# Substitutions in a minibinder against an ArsR family transcriptional regulator

An arginine projected from a loop just ahead of a helix rich in serine and glutamine. That loop, the helix and the neighbouring strands formed the site on the target, an ArsR family transcriptional regulator, for an 85-residue minibinder. All structures and binding effects came from computation, with nothing measured.

Target sequence: MARLTKNDDKPAITDPAALGVAADQASEFLKSLANPVRLRILCMLADGEATVGEITDRLAARQSLVSQHLALLRKDGLVSATRDGQSIRYALADIRVERLIGVLYETFCPRG

Starting binder: HELLRRFEELGENGEISFEEYSRVFRDIARYILENGENLPQEDIDALRALDEAFRDAIRSGDEDYARYLFDSILQEIKYLFEEIQ

Here is the predicted structure of the unmutated complex.
Amino acid sequence: MARLTKNDDKPAITDPAALGVAADQASEFLKSLANPVRLRILCMLADGEATVGEITDRLAARQSLVSQHLALLRKDGLVSATRDGQSIRYALADIRVERLIGVLYETFCPRG
Amino acid sequence: HELLRRFEELGENGEISFEEYSRVFRDIARYILENGENLPQEDIDALRALDEAFRDAIRSGDEDYARYLFDSILQEIKYLFEEIQ
Repeated sequence: MARLTKNDDKPAITDPAALGVAADQASEFLKSLANPVRLRILCMLADGEATVGEITDRLAARQSLVSQHLALLRKDGLVSATRDGQSIRYALADIRVERLIGVLYETFCPRG
Repeated sequence: HELLRRFEELGENGEISFEEYSRVFRDIARYILENGENLPQEDIDALRALDEAFRDAIRSGDEDYARYLFDSILQEIKYLFEEIQ
């Protein structure tokens, strides 16, 4: 919400219904991300596309577990899958994910 | 295991019959429910999520994705059956 009131103590919105819609959208988006394994996958994909095998190796998790999280992310439009013969390559498909991963990294990772 | 063999056979004939898949998967799910009381819920949920994604891929005609998901389901079933034993 970028609109301002006459007072600078409280951010305000121009339209209360628009604030409700934005909150609903943000809530659904956050629900899609609310799993540590999914967040780790998204962090990996922020560095570039990867196959299920590459993700599996890095997370030290079984492929079927990784595949189900990728399926959930794909269903929600957060990643895209590109066929590569016998492999599927995944990439981030939603700019909001890229933005949020940056914020989470700055928030939870030590400054280096 | 006989259920695992039946599931593997679904994938051997090229096209996967949705009706046959559903029947075998139901029997597998029942076996896991009856014998998997100590399995982590996360691992059972992974199988459920993969099945839902497979059914969606079949309905949408995404054959390559459906085949990929079938292989992932088989891997999860193998994992769960090994954990039950």

The binder presented its third and fourth helices, with salt bridges from D43 and E76 to target R62, from D62 to target R74, and from D64 to target R83. Each variant was compared with its parent, the best design so far.

## A46->H, A53->M and Y79->Q

Engineered into the parent, these substitutions greatly loosened predicted binding. Binder A46 had rested against target Q68, A53 had grazed target A71, and Y79 had lain against target R62. No reliable pose emerged, so crowding on helix 3 could not be distinguished from loss of the aromatic ring.

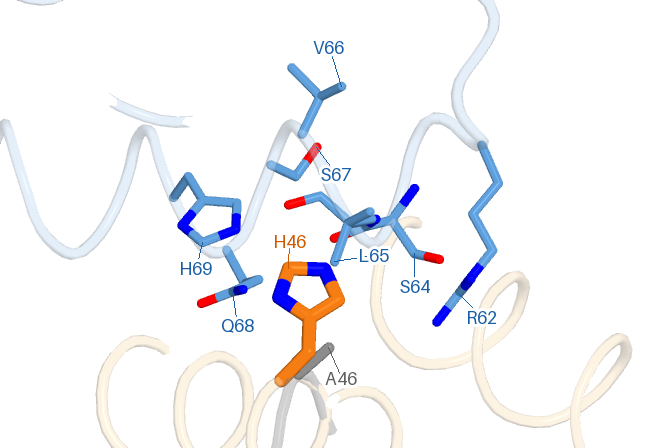
A46->H overlaid on the parent's pose near target L65 and Q68, with the old side chain gray, the new one orange and target residues blue. These views use one predicted model apiece and draw its polar contacts as dashes; the text counts only contacts that most of the models share.

## E42->M

Variant E42->M was classed as strongly affinity-lowering in the predictions. The helix 3 glutamate had touched target L65. Although methionine might seem a natural partner for leucine, the variant could not be placed with confidence, and the contacts offered no explanation.

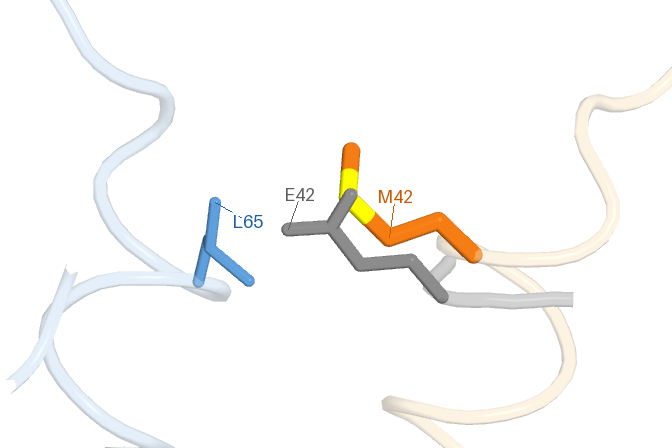
E42->M beside target L65.

## E42->N

Predicted engagement of the target by the E42->N variant waned. Asparagine made no lasting contact, and binder L50 also left target S64. The shorter side chain may have failed to reach target L65, but length could not explain methionine's result. Both substitutions removed a negative charge, a possible common cause.

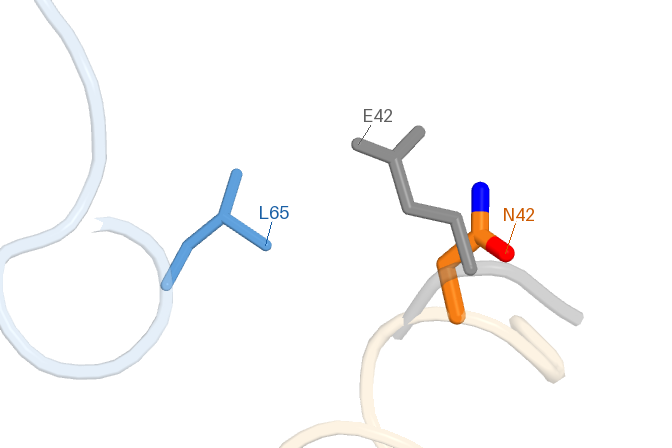
E42->N beside target L65.

## D64->I

The D64->I variant's modelled binding roughly paralleled the parent's, and it was not kept. This helix 4 position lost its salt bridge to target R83 but still leaned against that arginine. Nonpolar contact apparently served about as well as the charge pair.

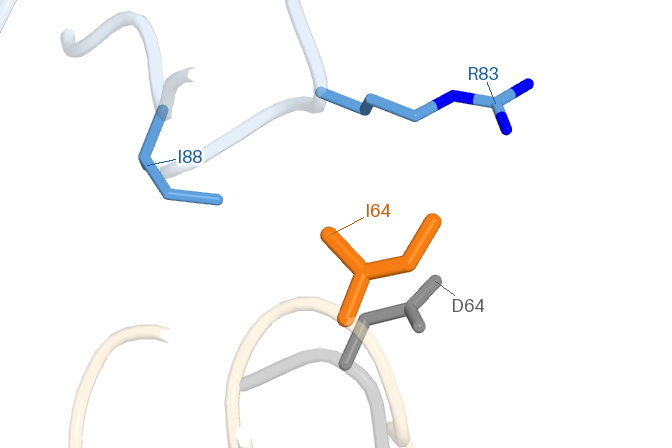
D64->I near target R83 and I88.

## E76->Q

Introduced into helix 4, E76->Q sharply loosened predicted binding. Glutamine kept the hydrogen bond and packing with target S64 but lost the salt bridge to target R62, while binder L50 slipped from target S64. Since the two side chains are similar in shape, the missing charge was the likely cause.

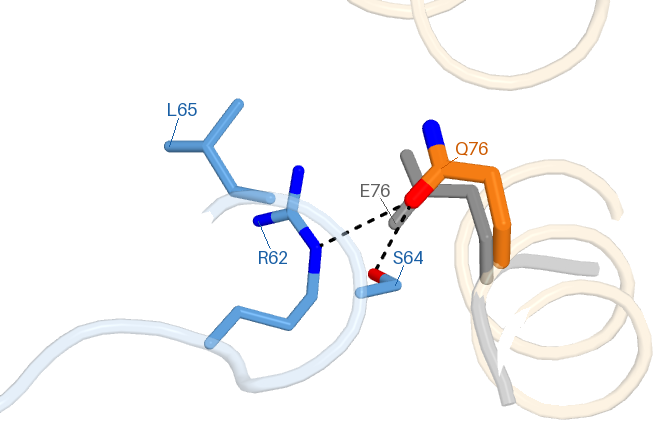
E76->Q among target R62, S64 and L65.

## A49->I, D64->I and Q75->K

This variant was predicted to be strongly affinity-enhancing and became the parent. On helix 3, A49 had touched only target Q68, whereas isoleucine also reached target L72. Binder I64 again met target R83 without a salt bridge. Binder Q75 had contacted target Q63 and S64, with hydrogen bonding to the backbone; lysine touched and hydrogen-bonded to Q63 alone.

The added hydrophobic contact was a plausible source of the gain, but only D64->I had been tried separately, so credit could not be assigned. Binder L50 lost target S64 here too, suggesting that this contact was dispensable.

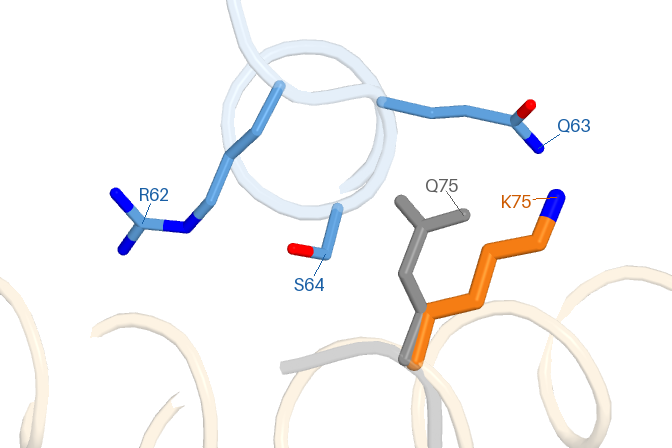
Q75->K beside target R62, Q63 and S64.

## A46->N

Computed engagement by the A46->N variant weakened. Asparagine lay against target Q68 as alanine had, gaining no hydrogen bond, while binder Y68 lost its packing against target Y90. A larger, polar group may have fitted poorly here and shifted the interface.

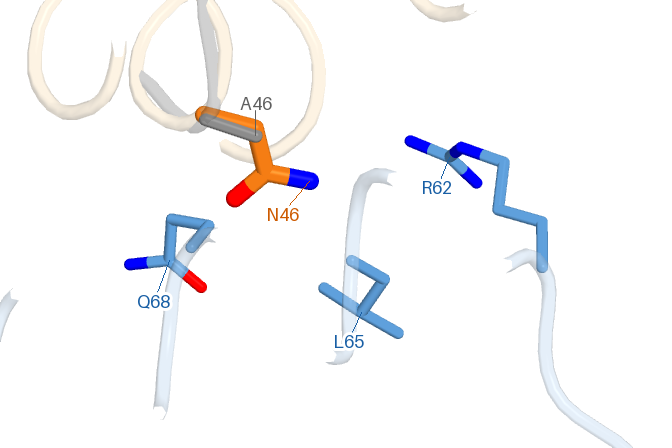
A46->N near target R62, L65 and Q68.

## Y79->F

The Y79->F variant approximately matched the parent in predicted binding, and tyrosine was retained. Either ring on helix 4 rested against target R62, implying that the hydroxyl added little.

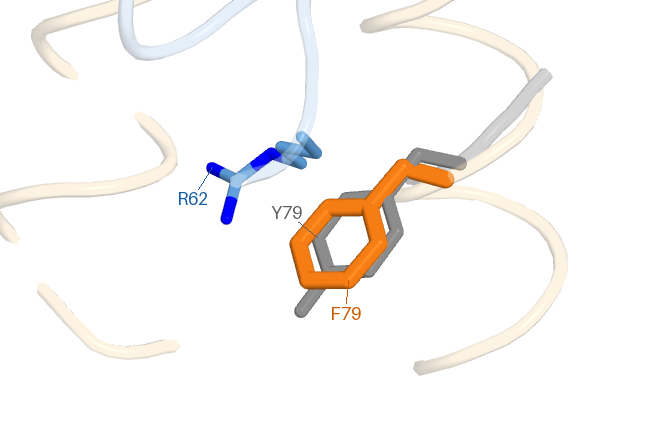
Y79->F against target R62.

## E42->L, I49->L and Y65->L

Built into the parent, these three leucines greatly loosened modelled binding. Binder E42 had only brushed target L65, but I49 had contacted target Q68 and L72, and Y65 had lain against target R74. Without a dependable pose, the loss could not be traced to any one change in charge or shape.

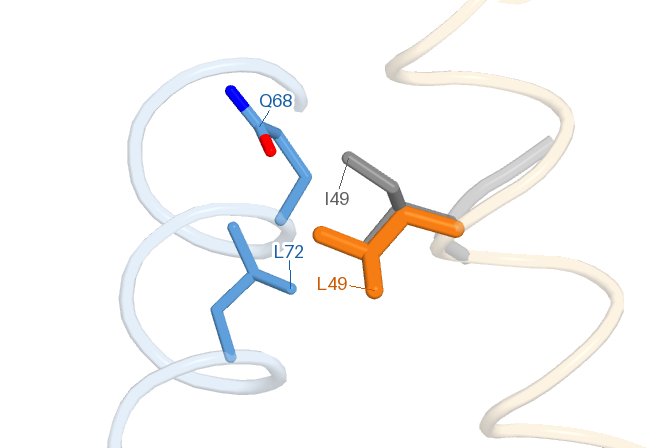
I49->L overlaid on the parent's pose beside target Q68 and L72.

## D43->N, A46->R and L50->M

This helix 3 variant was computed to be severely affinity-lowering. Binder D43 had paired with target R62, A46 had met target Q68, and L50 had covered target S67 and Q68. No convincing complex emerged. Removing an acid and adding an arginine near target R62 may have been electrostatically unfavorable, although crowding was also possible.

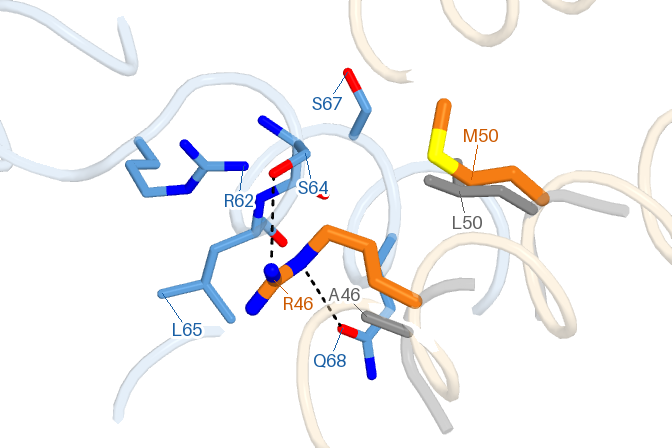
A46->R and L50->M near target R62, S67 and Q68.

## I49->L, Y65->W and S72->G

Predicted engagement by this variant fell steeply, and the binder adopted another pose. Its residue 49 moved from target Q68 and L72 to N35, and residue 65 from target R74 to A71, L72 and K75. Glycine lacked the hydroxyl of binder S72, which had hydrogen-bonded to target S67, and merely skimmed target Q68. It may also have destabilized helix 4, but its effect was not isolated.

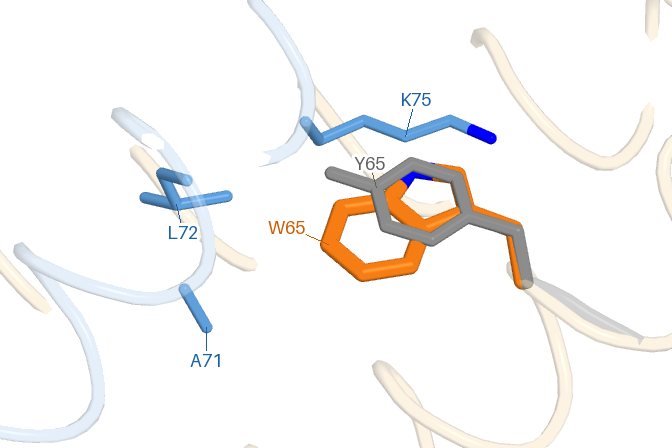
Y65->W near target A71, L72 and K75, with the parent overlaid on the new pose.

## A46->L, Y65->E and K75->N

This variant's expected binding fell far short of the parent's. In an altered pose, binder L46 touched target L65 and H69 as well as Q68, and E65 lay against target K75 instead of R74. Binder N75 had no stable partner, where lysine had bonded to target Q63. Leucine's extra contacts thus seemed to reflect a displaced binder more than a better fit.

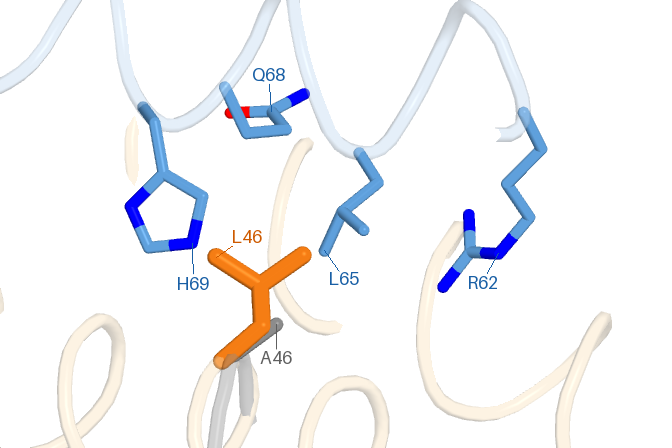
A46->L near target L65, Q68 and H69, with the parent overlaid on the new pose.

## A46->N, L50->A and Y79->H

Together, these substitutions greatly loosened predicted binding and left the pose uncertain. Binder A46->N, facing target Q68, had already been unfavorable alone. Trimming binder L50 away from target S67 and Q68, and changing the ring against target R62, may have compounded that cost.

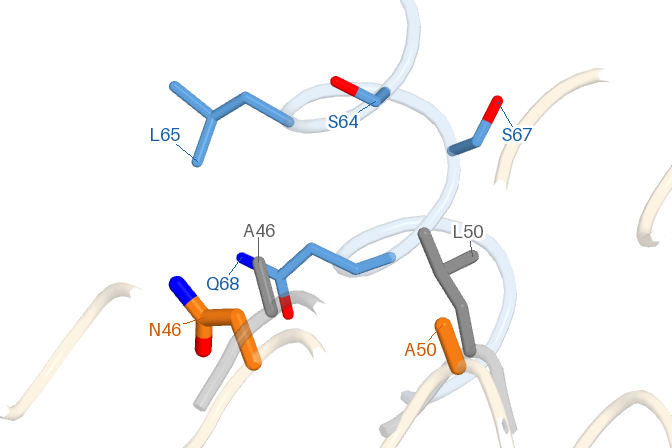
L50->A and A46->N overlaid on the parent's pose near target S67 and Q68.

## A46->Y, L50->A and Y68->L

The predictions marked this variant as strongly affinity-lowering, with no trustworthy pose. Binder Y68 had contacted target V52, I88 and Y90 and hydrogen-bonded to S67 and Y90, bonds that a leucine side chain could not supply. The other substitutions redistributed bulk over target Q68, so any of the three could have contributed.

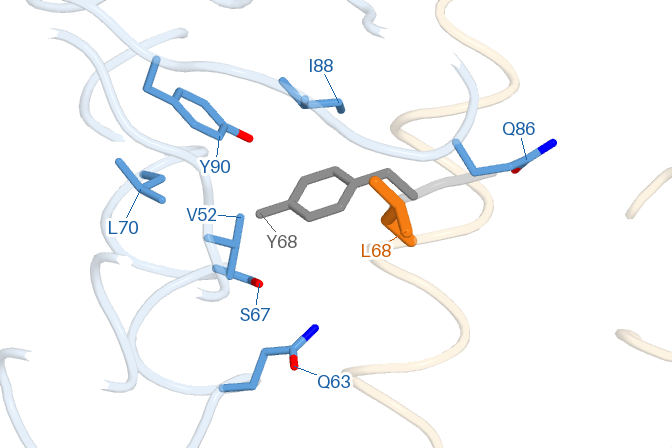
Y68->L among target V52, S67, I88 and Y90.

## Y68->Q

Modelled engagement by the Y68->Q variant intensified, and it became the parent. On helix 4, glutamine preserved the contacts with target V52, I88 and Y90 and the hydrogen bond to Y90. Its bond to target S67 disappeared, as did that from binder K75 to target Q63, but binder I64 gained target Q86, S87 and I88. The slimmer side chain probably let the helix settle closer to the target's strands.

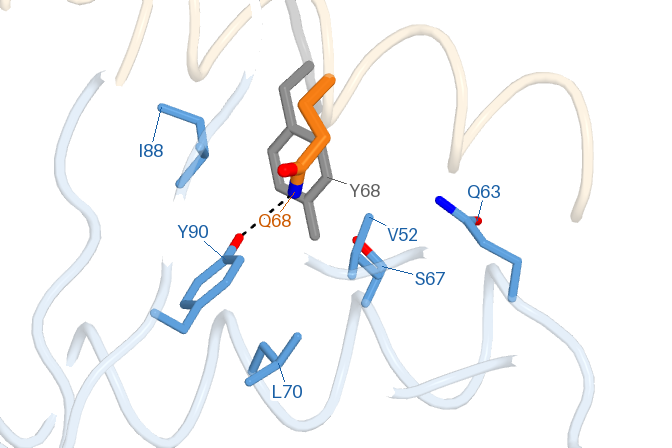
Y68->Q among target V52, S67, I88 and Y90.

## Y65->D

The Y65->D variant underperformed the parent in predicted binding. Tyrosine had rested on target R74 and I88; aspartate kept I88 and formed a salt bridge with R74. However, binder D62 switched from target R74 to R83, binder I64 lost target S87, and binder Q68 lost packing against target Y90. The new charge pair apparently displaced an existing one at the expense of fit.

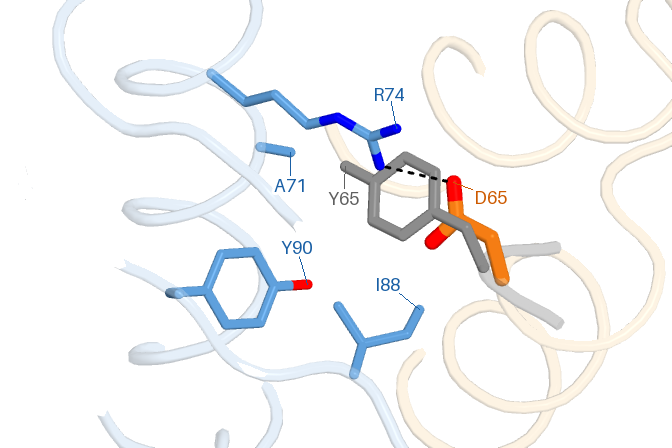
Y65->D near target R74, I88 and Y90.

## L69->F

Placed in helix 4, L69->F loosened computed binding. Leucine had scarcely reached target S67, whereas phenylalanine pressed against target A71, and binder Y65 gained a hydrogen bond to target R74. These gains were seemingly outweighed as binder D62 lost its salt bridge to target R74 and binder Q68 lost target I88.

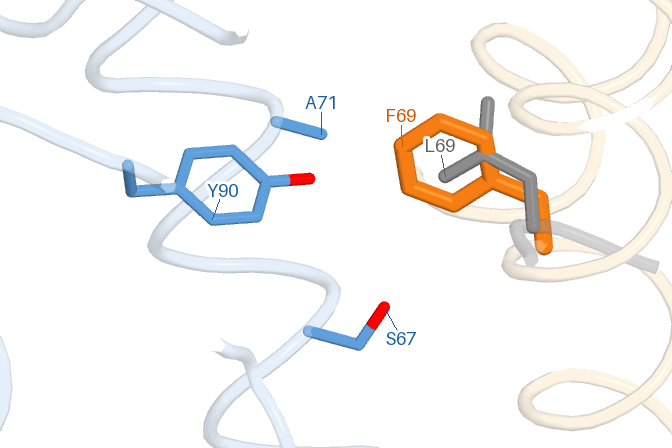
L69->F near target S67, A71 and Y90.

## A49->I, D64->I, Y68->Q and Q75->K in combination

The best design carried these four substitutions. Its predicted binding was far better than the starting binder's, and its interface was modelled with confidence.

Final binder: HELLRRFEELGENGEISFEEYSRVFRDIARYILENGENLPQEDIDALRILDEAFRDAIRSGDEIYARQLFDSILKEIKYLFEEIQ

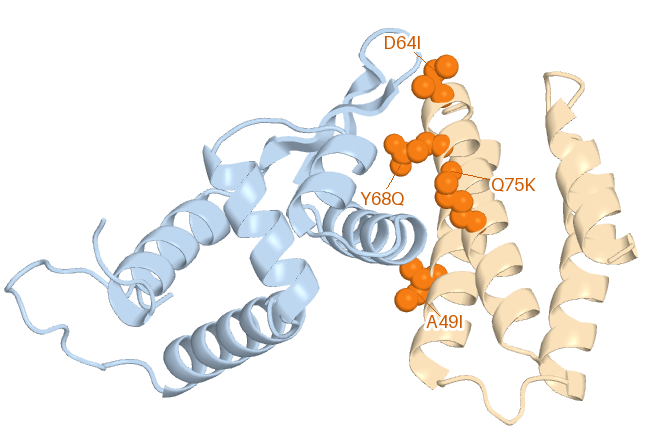
The final complex, with the target pale blue, the binder pale orange and the substituted side chains as orange spheres.

The predictions favored acids at binder positions 43 and 76 facing target R62, and at loop position 62 facing target R74, with the clearest evidence at 76. They also favored retaining E42, tyrosine at 65, and either tyrosine or phenylalanine at 79.

Along the target's helix, the preferred binder offered a small alanine at 46, hydrophobic I49 and L50, a hydrogen-bonding serine at 72 and lysine at 75, although I49 and K75 were introduced only together. Toward the strands, it combined isoleucine at 64 with glutamine at 68.

The predictions argued against enlarging binder residue 46, neutralizing E76, or adding charge at 65 or bulk at 69, where new contacts came at the cost of established ones.